Researcher: The target is a YlbF family regulator from a Gemmatimonadota bacterium: MTRMIEMAKDLGKALAQTDEYQVLKRTVSNAEGDQEMQELRVELEALEAKIQDALKDGSEPETSLKESYEKAVGQLQSNPTYQRLVSAQANFDKVLLKINRTIQEGISEGAESRIILP

The starting binder is a nanobody: QLQLVESGGGLVQAGGSMRLSCAASGTSNGAFMGWHRQAPGKQRELVARIFKDIINYDDSVKGRFTISRDNTKNTVYLQMNSLKVEDTAVYYCAAERLPLDWRKGTTEIYWGQGTQVTVSS

A model of the two together, with the target as the first chain:
Amino acid sequence: MTRMIEMAKDLGKALAQTDEYQVLKRTVSNAEGDQEMQELRVELEALEAKIQDALKDGSEPETSLKESYEKAVGQLQSNPTYQRLVSAQANFDKVLLKINRTIQEGISEGAESRIILP
Amino acid sequence: QLQLVESGGGLVQAGGSMRLSCAASGTSNGAFMGWHRQAPGKQRELVARIFKDIINYDDSVKGRFTISRDNTKNTVYLQMNSLKVEDTAVYYCAAERLPLDWRKGTTEIYWGQGTQVTVSS
């Protein structure tokens, strides 16, 4: 168990050195410095809270509330900094998917080594 | 509260085609919508996802599967052509959203109930 935890930490250090992770870090930093994204985050959090309150009471959210939410989402999704952040996350996710696939292959190979046939 | 409803699964012969649909309802600021699949004894794996012009496919389905999104219906489709027995799995619609505080660095994933796709030889 301790050996596997150490190996997993070493894997994490290697992942942090990938170009994909470094780009992701940079795009998160850029998003924190993007005034429009910060304003939209605050607005969307408030709108989501109001929508959740209506739904918990069994009410239909007002049409104006739904329209404001859709407009804010559209603005966020059209923001170039947001699009770069989404792309960076997707690229790093592909690295993680490759790692997960490799771990599965290793499990399969390890299980075959333990098989004892009569 | 985001809800995802899949439709279109079933039984199909190898070489055949099938189209899956996933309709989203409720509140969402999701970036990607798409499909994952889980074959018996395997982990759930990404098949395809789409956000704006950004489309990702698993290598095993490139050229055979096409994902598209109807912005007016908030619906995503997966057209599956040249189906193989290896494509047999439960297919889950997924909406992937970055948290509004993207400093948290974790993607929130909302799952549908899944639809069985079985490809017979």

How does it sit on the target?

Modeller: It lies across a helical surface. Binder Ala31, Phe32, Phe51 and Leu98 gather around target Val86. In CDR3, Leu100 and Trp102 lie against target Arg41 and its neighbours, while Arg97 and Arg103 form salt bridges with target Glu48 and Glu32. Numbering runs sequentially along each chain, without an antibody scheme. Every structure and effect on binding here is a computational prediction, not a measurement.

Researcher: Does Phe32His/Phe51Leu reduce the binder's affinity for the target?

Modeller: Yes, predicted affinity decreases. Both phenylalanines rest on target Val86, with Phe32 also reaching target Ala90, and Phe51 target Gln77 and Tyr82. The mutant has no reliable pose, so lost hydrophobic cover is only an inference. The start remains the template, meaning the best design so far.

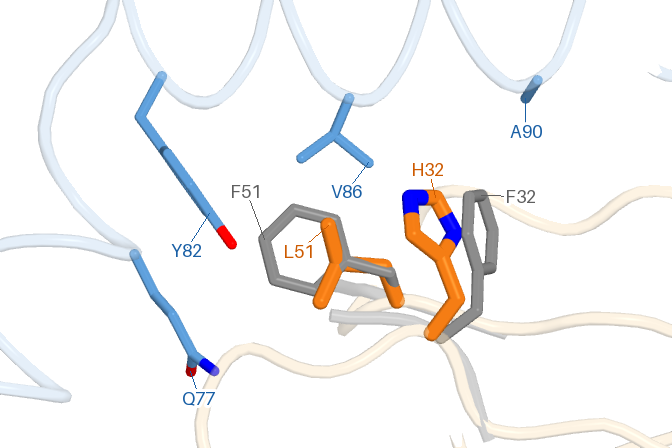
Phe32His/Phe51Leu laid onto the template's pose, with old side chains gray, new ones orange, and target Gln77, Tyr82, Val86 and Ala90 blue. Dashes in these pictures mark polar contacts in a single prediction; some don't hold up in repeat predictions, and the text doesn't count them.

Researcher: If we make Ser28Ile, do we lose affinity?

Modeller: Yes, modelled affinity falls. The serine, in CDR1, only grazes target Tyr69 and Val73, and the mutant cannot be placed with confidence. Such faint contacts don't explain the loss.

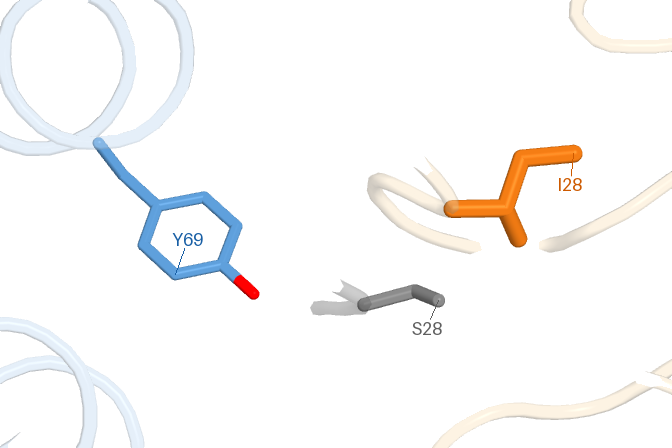
Ser28Ile laid onto the template's pose, beside target Tyr69.

Researcher: Does Arg103Ser/Thr107Val leave affinity intact?

Modeller: No, it is predicted to drop. Serine cannot reproduce Arg103's salt bridge to target Glu32, and valine removes a hydroxyl from a residue skimming target Gln89. Either could matter, and the new pose is uncertain.

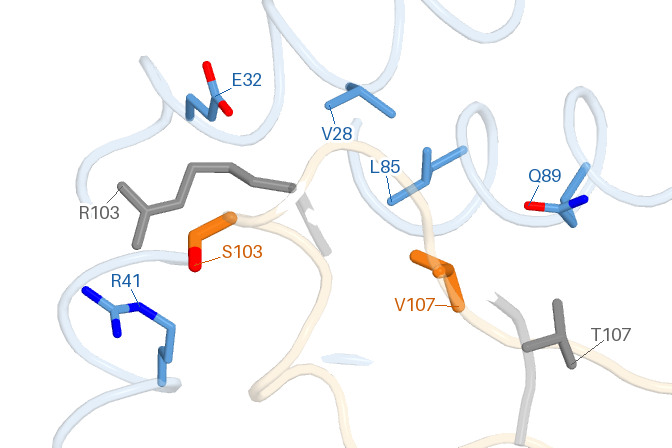
Arg103Ser/Thr107Val with target Val28, Glu32, Arg41, Leu85 and Gln89.

Researcher: True or false: relative to the template, Phe32Trp/Leu98Asp would favor binding.

Modeller: False; it is expected to disfavor binding. Leu98 nestles against target Leu85, Val86 and Gln89, where a charge may be costly to bury, and tryptophan may crowd target Val86 and Ala90. No dependable pose emerges to support either idea.

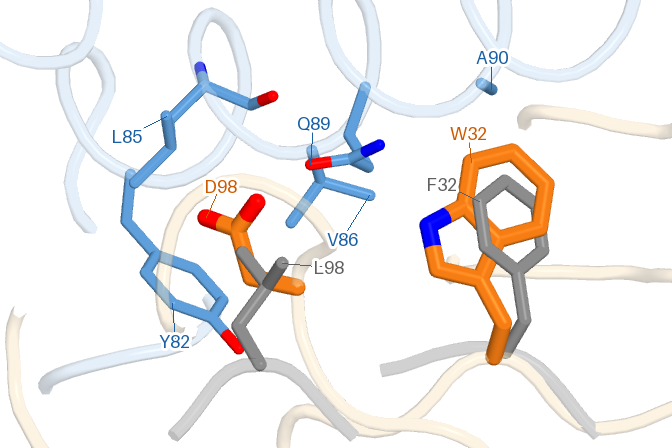
Phe32Trp/Leu98Asp laid onto the template's pose, with target Tyr82, Leu85, Val86, Gln89 and Ala90.

Researcher: What does Ser28Phe/Leu98Pro do to affinity?

Modeller: Nothing meaningful; computed affinity holds steady, and the template stays. Proline gives up leucine's packing on target Leu85 and Val86 and only brushes Gln89, while binder Phe28 hardly reaches target Val73. The contacts don't show why this is tolerated.

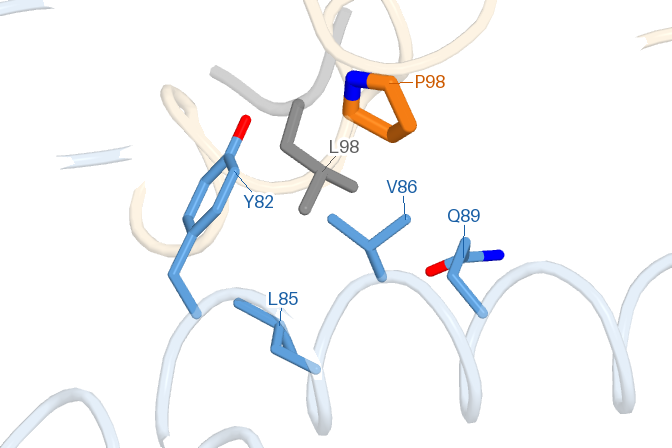
Leu98Pro with target Tyr82, Leu85, Val86 and Gln89.

Researcher: Does Asn29Ser/Ile54Met reduce affinity?

Modeller: No, predicted affinity increases, and this design becomes the template. Asn29's contacts are faint, serine has no lasting ones, and methionine lies on target Ser87 as isoleucine does. Nearby, binder Ser28 settles on target Val73, and Gly30's backbone hydrogen bond moves from target Gln77 to Tyr82. Binder Leu46 leaves target Leu97, and Arg49 loses its salt bridge to target Asp93. A better seating of CDR1 is plausible, but neither mutation can take the credit alone.

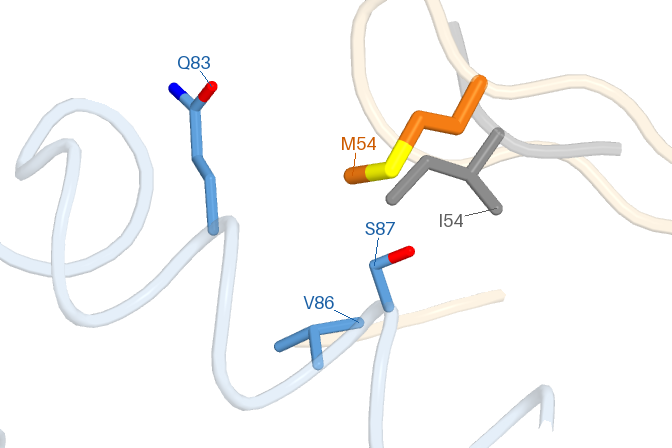
Ile54Met with target Gln83, Val86 and Ser87.

Researcher: Does Leu98Pro alone leave this template's affinity intact?

Modeller: No, modelled affinity drops sharply. Leucine covers target Leu85 and Val86, and the mutant finds no convincing pose. Proline is shorter and constrains the backbone, but it is tolerated alongside Ser28Phe on the earlier template, so its cost seems to depend on context.

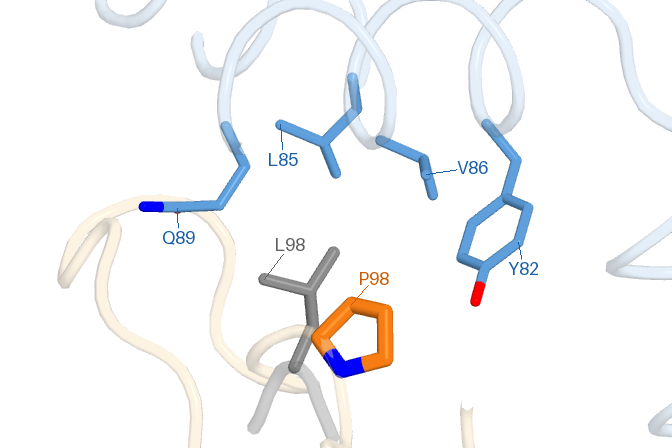
Leu98Pro beside target Tyr82, Leu85, Val86 and Gln89.

Researcher: If we make Phe32Thr/Leu100Tyr, do we lose affinity?

Modeller: Yes, it is predicted to fall. Threonine offers target Val86 and Ala90 less surface than phenylalanine, and tyrosine may be too bulky for leucine's place against target Arg41, Leu44 and Glu45. With the pose unresolved, both are conjecture.

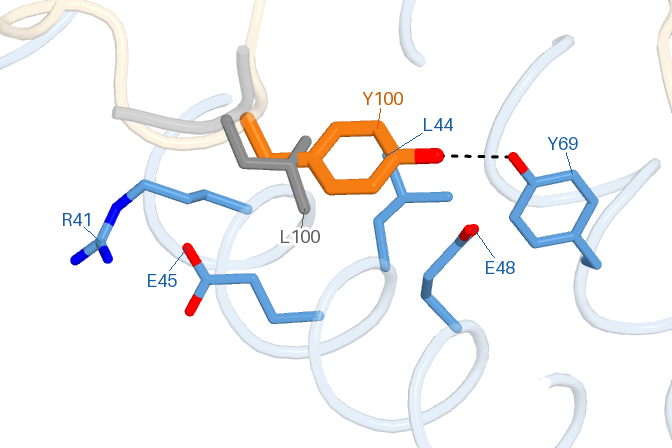
Leu100Tyr with target Arg41, Leu44, Glu45, Glu48 and Tyr69.

Researcher: True or false: Ala31Lys/Trp102Leu in the binder would favor binding.

Modeller: False; the prediction strongly disfavors it. Trp102 spans target Ala31, Met37, Arg41, Leu76 and Leu85, a patch leucine probably cannot fill. Lysine also puts a long, charged chain where the binder's small Ala31 meets target Val86. The mutant has no trustworthy placement, and the effects can't be separated.

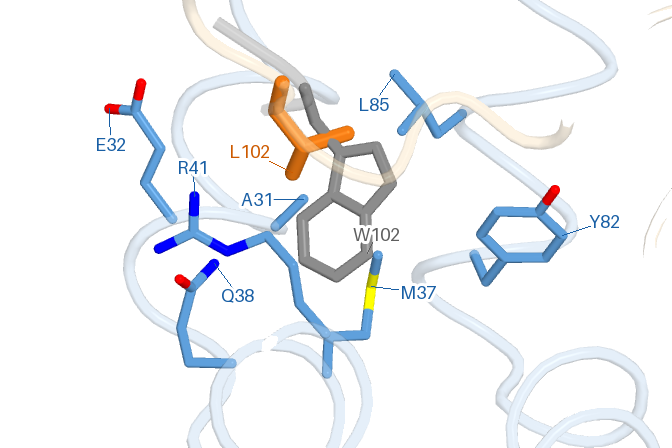
Trp102Leu with target Ala31, Glu32, Met37, Gln38, Arg41, Tyr82 and Leu85.

Researcher: What does Gly30Ile/Asn56Asp do to affinity?

Modeller: It raises predicted affinity, and both mutations join the template. Asn56, in CDR2, scarcely reaches target Lys94, whereas aspartate forms a salt bridge with it. Residue 30's backbone bond returns from target Tyr82 to Gln77, and binder Ser29 gains a backbone bond to target Tyr69 and replaces Ser28 against target Val73. Binder Leu98 slips off target Val86. Both the charge pairing and the loop shift may contribute.

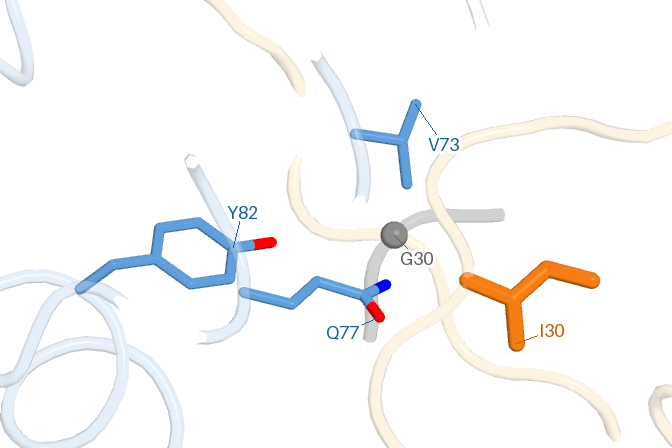
Gly30Ile with target Val73, Gln77 and Tyr82.

Researcher: Does Phe51Leu/Asp56Leu reduce affinity?

Modeller: Yes, computed affinity decreases greatly, and the pose becomes unreliable. The binder gives up both the ring lying on target Gln77, Tyr82, Gln83 and Val86 and the charge paired with target Lys94. Either loss could be responsible.

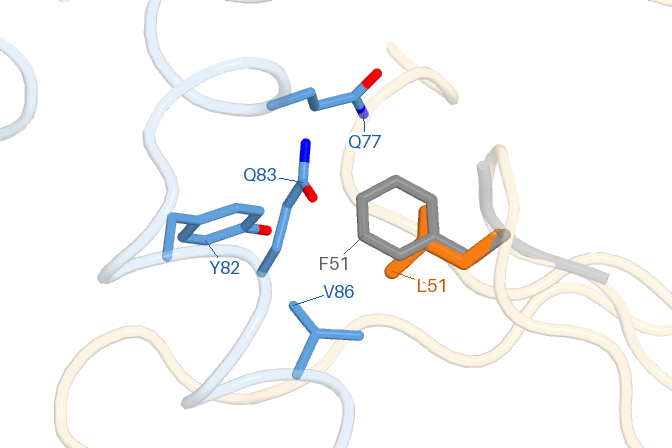
Phe51Leu laid onto the template's pose, with target Gln77, Tyr82, Gln83 and Val86.

Researcher: If we make Phe32Glu/Thr107Asn, do we lose affinity?

Modeller: Yes, predicted affinity falls steeply. Glutamate brings a charge to phenylalanine's nonpolar site on target Val86 and Ala90, and asparagine may not preserve the hydrogen bond Thr107 now makes to target Asp93. Without a firm pose, this remains inference.

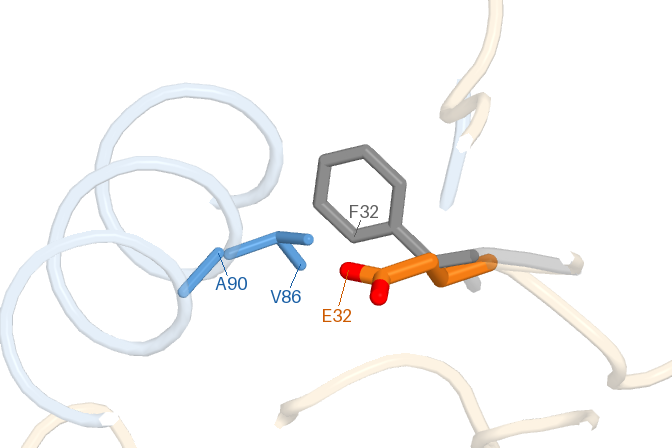
Phe32Glu laid onto the template's pose, with target Val86 and Ala90.

Researcher: Does Met54Asp leave affinity intact?

Modeller: Yes, modelled affinity is about the same. Methionine's packing on target Gln83 and Ser87 gives way to a hydrogen bond with that serine, and binder Lys52 picks up target Gln83. This polar patch seems to accept either chemistry. The template keeps methionine.

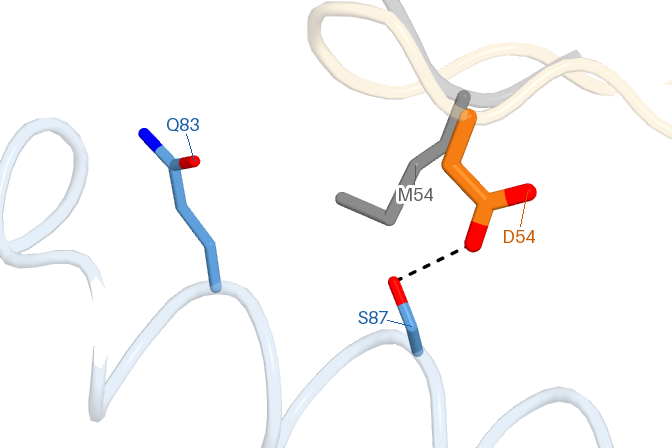
Met54Asp with target Gln83 and Ser87.

Researcher: True or false: Phe51Leu/Arg97Ser would favor binding.

Modeller: False; binding is expected to be far weaker. Arg97's salt bridge to target Glu48 is removed along with the ring spread over target Gln77, Tyr82, Gln83 and Val86, and no clear pose remains. Phe51Leu recurs in poorer designs, but always with another mutation, so its own share is unknown.

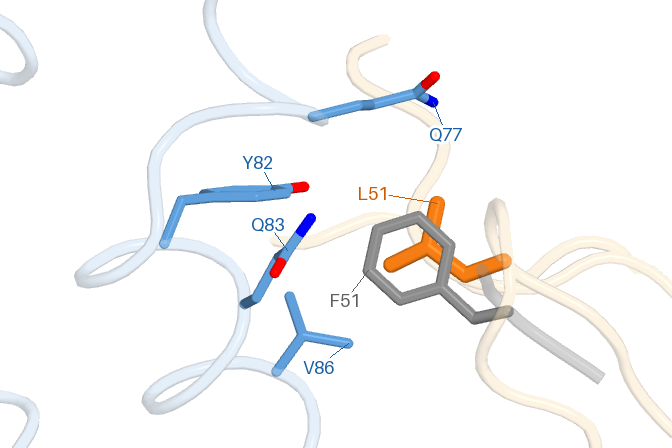
Phe51Leu with target Gln77, Tyr82, Gln83 and Val86.

Researcher: What does Phe32Ile/Arg103Phe do to affinity?

Modeller: It lowers predicted affinity. Isoleucine keeps target Val86 but loses Ala90, and the new phenylalanine touches target Glu32 without arginine's salt bridge. Binder Leu100 also leaves target Arg41. New packing by binder Lys52 and Met54, on target Gln83 and Ala90 respectively, apparently fails to compensate.

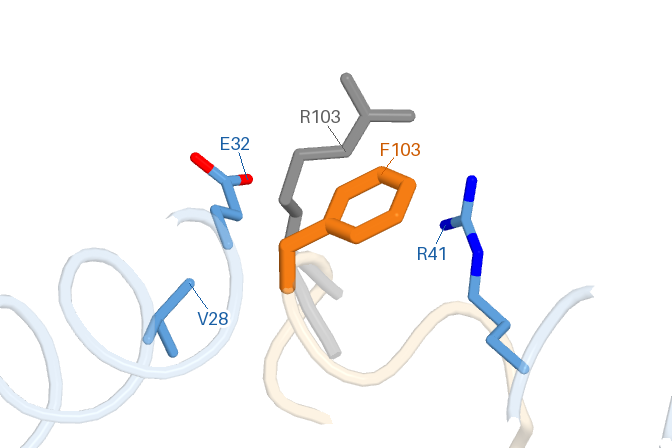
Arg103Phe with target Val28, Glu32 and Arg41.

Researcher: Does Ser29Asn reduce affinity?

Modeller: No, computed affinity increases, so asparagine returns to the template. It keeps serine's backbone bond to target Tyr69 and contact with Val73, and adds hydrogen bonds to target Gln77 and Tyr82. The longer amide probably reaches partners that serine cannot. It only grazes them in the starting design, so the surrounding loop seems to matter.

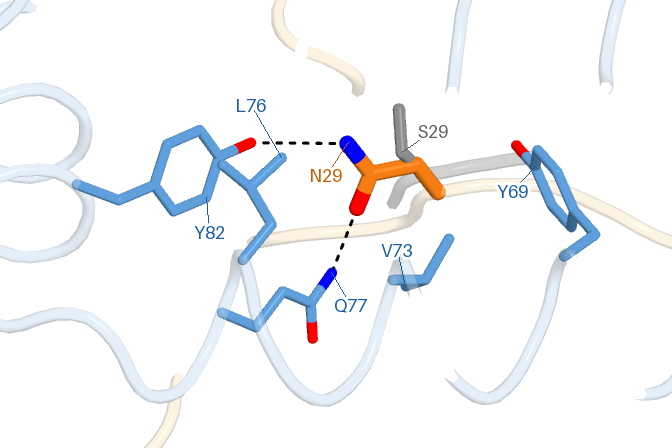
Ser29Asn with target Tyr69, Val73, Leu76, Gln77 and Tyr82.

Researcher: If we make Asn29Phe/Arg49Ile, do we lose affinity?

Modeller: Yes, the predicted loss is large. Phenylalanine fits against target Val73, Leu76 and Tyr82 but cannot make the amide's hydrogen bonds. Arg49 rests on target Ala90 and hydrogen-bonds to its backbone, whereas isoleucine makes no stable contact. Binder Gly105 also loses its backbone bond to target Gln89. The added packing seemingly cannot repay these combined polar losses.

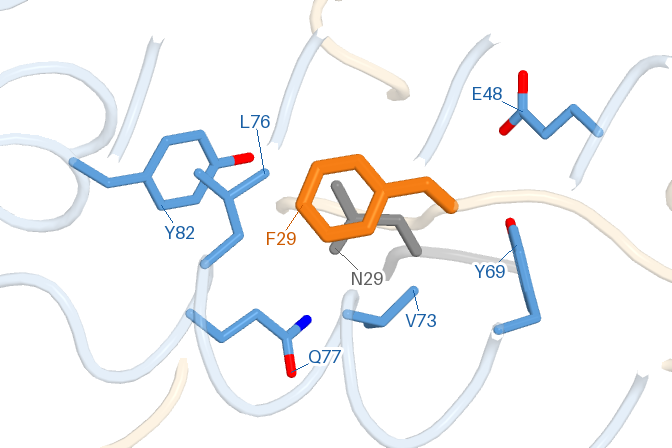
Asn29Phe with target Glu48, Tyr69, Val73, Leu76, Gln77 and Tyr82.

Researcher: Does Ser28Ile/Gly105Arg leave affinity intact?

Modeller: Modelled affinity actually increases, and this becomes the template. Arginine keeps glycine's backbone bond to target Gln89 and lays its long chain across target Tyr21, Leu24 and Val28. Binder Thr27, Trp102 and Thr106 gain contacts with target Ile51, Leu76 and Gln89, respectively. Residue 28 still only skims target Tyr69, so the visible change centres on arginine, though it is not tested alone.

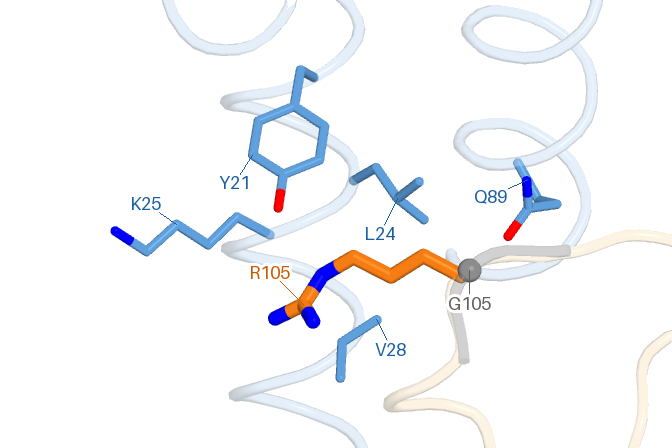
Gly105Arg with target Tyr21, Leu24, Lys25, Val28 and Gln89.

Researcher: True or false: Met54Ile/Arg105Leu would favor binding.

Modeller: False; predicted binding is essentially unaffected, and the template stays. Leucine retains target Leu24 and the backbone bond to Gln89 but not Tyr21 or Val28, while isoleucine sits more loosely by target Gln83 and Ser87. The lost packing appears dispensable in this pairing.

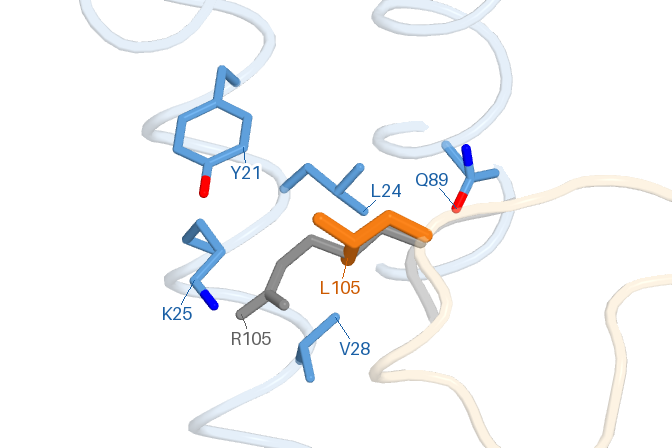
Arg105Leu with target Tyr21, Leu24, Lys25, Val28 and Gln89.

Researcher: Which design ranks best overall?

Modeller: The one carrying Ser28Ile/Gly30Ile/Ile54Met/Asn56Asp/Gly105Arg relative to the start. It is predicted to bind far better, with a confidently modelled interface: QLQLVESGGGLVQAGGSMRLSCAASGTINIAFMGWHRQAPGKQRELVARIFKDMIDYDDSVKGRFTISRDNTKNTVYLQMNSLKVEDTAVYYCAAERLPLDWRKRTTEIYWGQGTQVTVSS

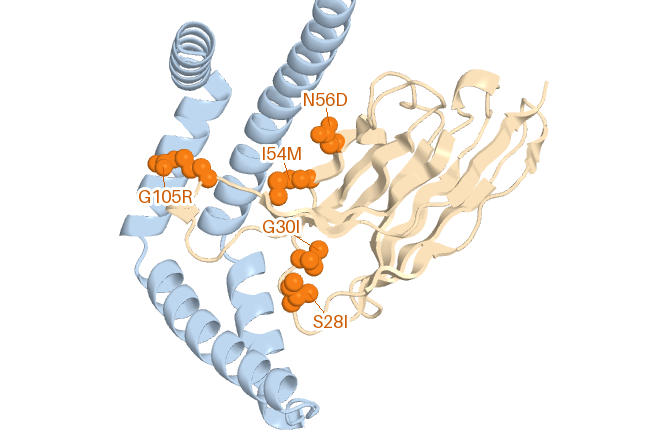
The whole final complex, target pale blue and binder pale orange, with side chains that differ from the start as orange spheres.

Researcher: What does this target want from a binder?

Modeller: The predictions favor a hydrophobic centre, with binder Phe32, Phe51 and Leu98 along the target helix bearing Leu85, Val86 and Ala90, a small residue at binder position 31, and Leu100 and the broad Trp102 near target Arg41.

Around it they favor matched polar groups: binder Asn29 bonding to target Gln77 and Tyr82, Arg49 to the target backbone at Ala90, Asp56 facing target Lys94, and Arg97 and Arg103 facing target Glu48 and Glu32. Binder position 105 suits a side chain that reaches target Leu24, whether arginine or leucine, and position 54 is permissive.

They argue against shrinking or charging the central residues, replacing Phe32 even with another ring, risking proline at 98, or trading the polar partners for hydrophobic ones. Most of this rests on paired mutations, so it says more about the overall pattern than about any single position.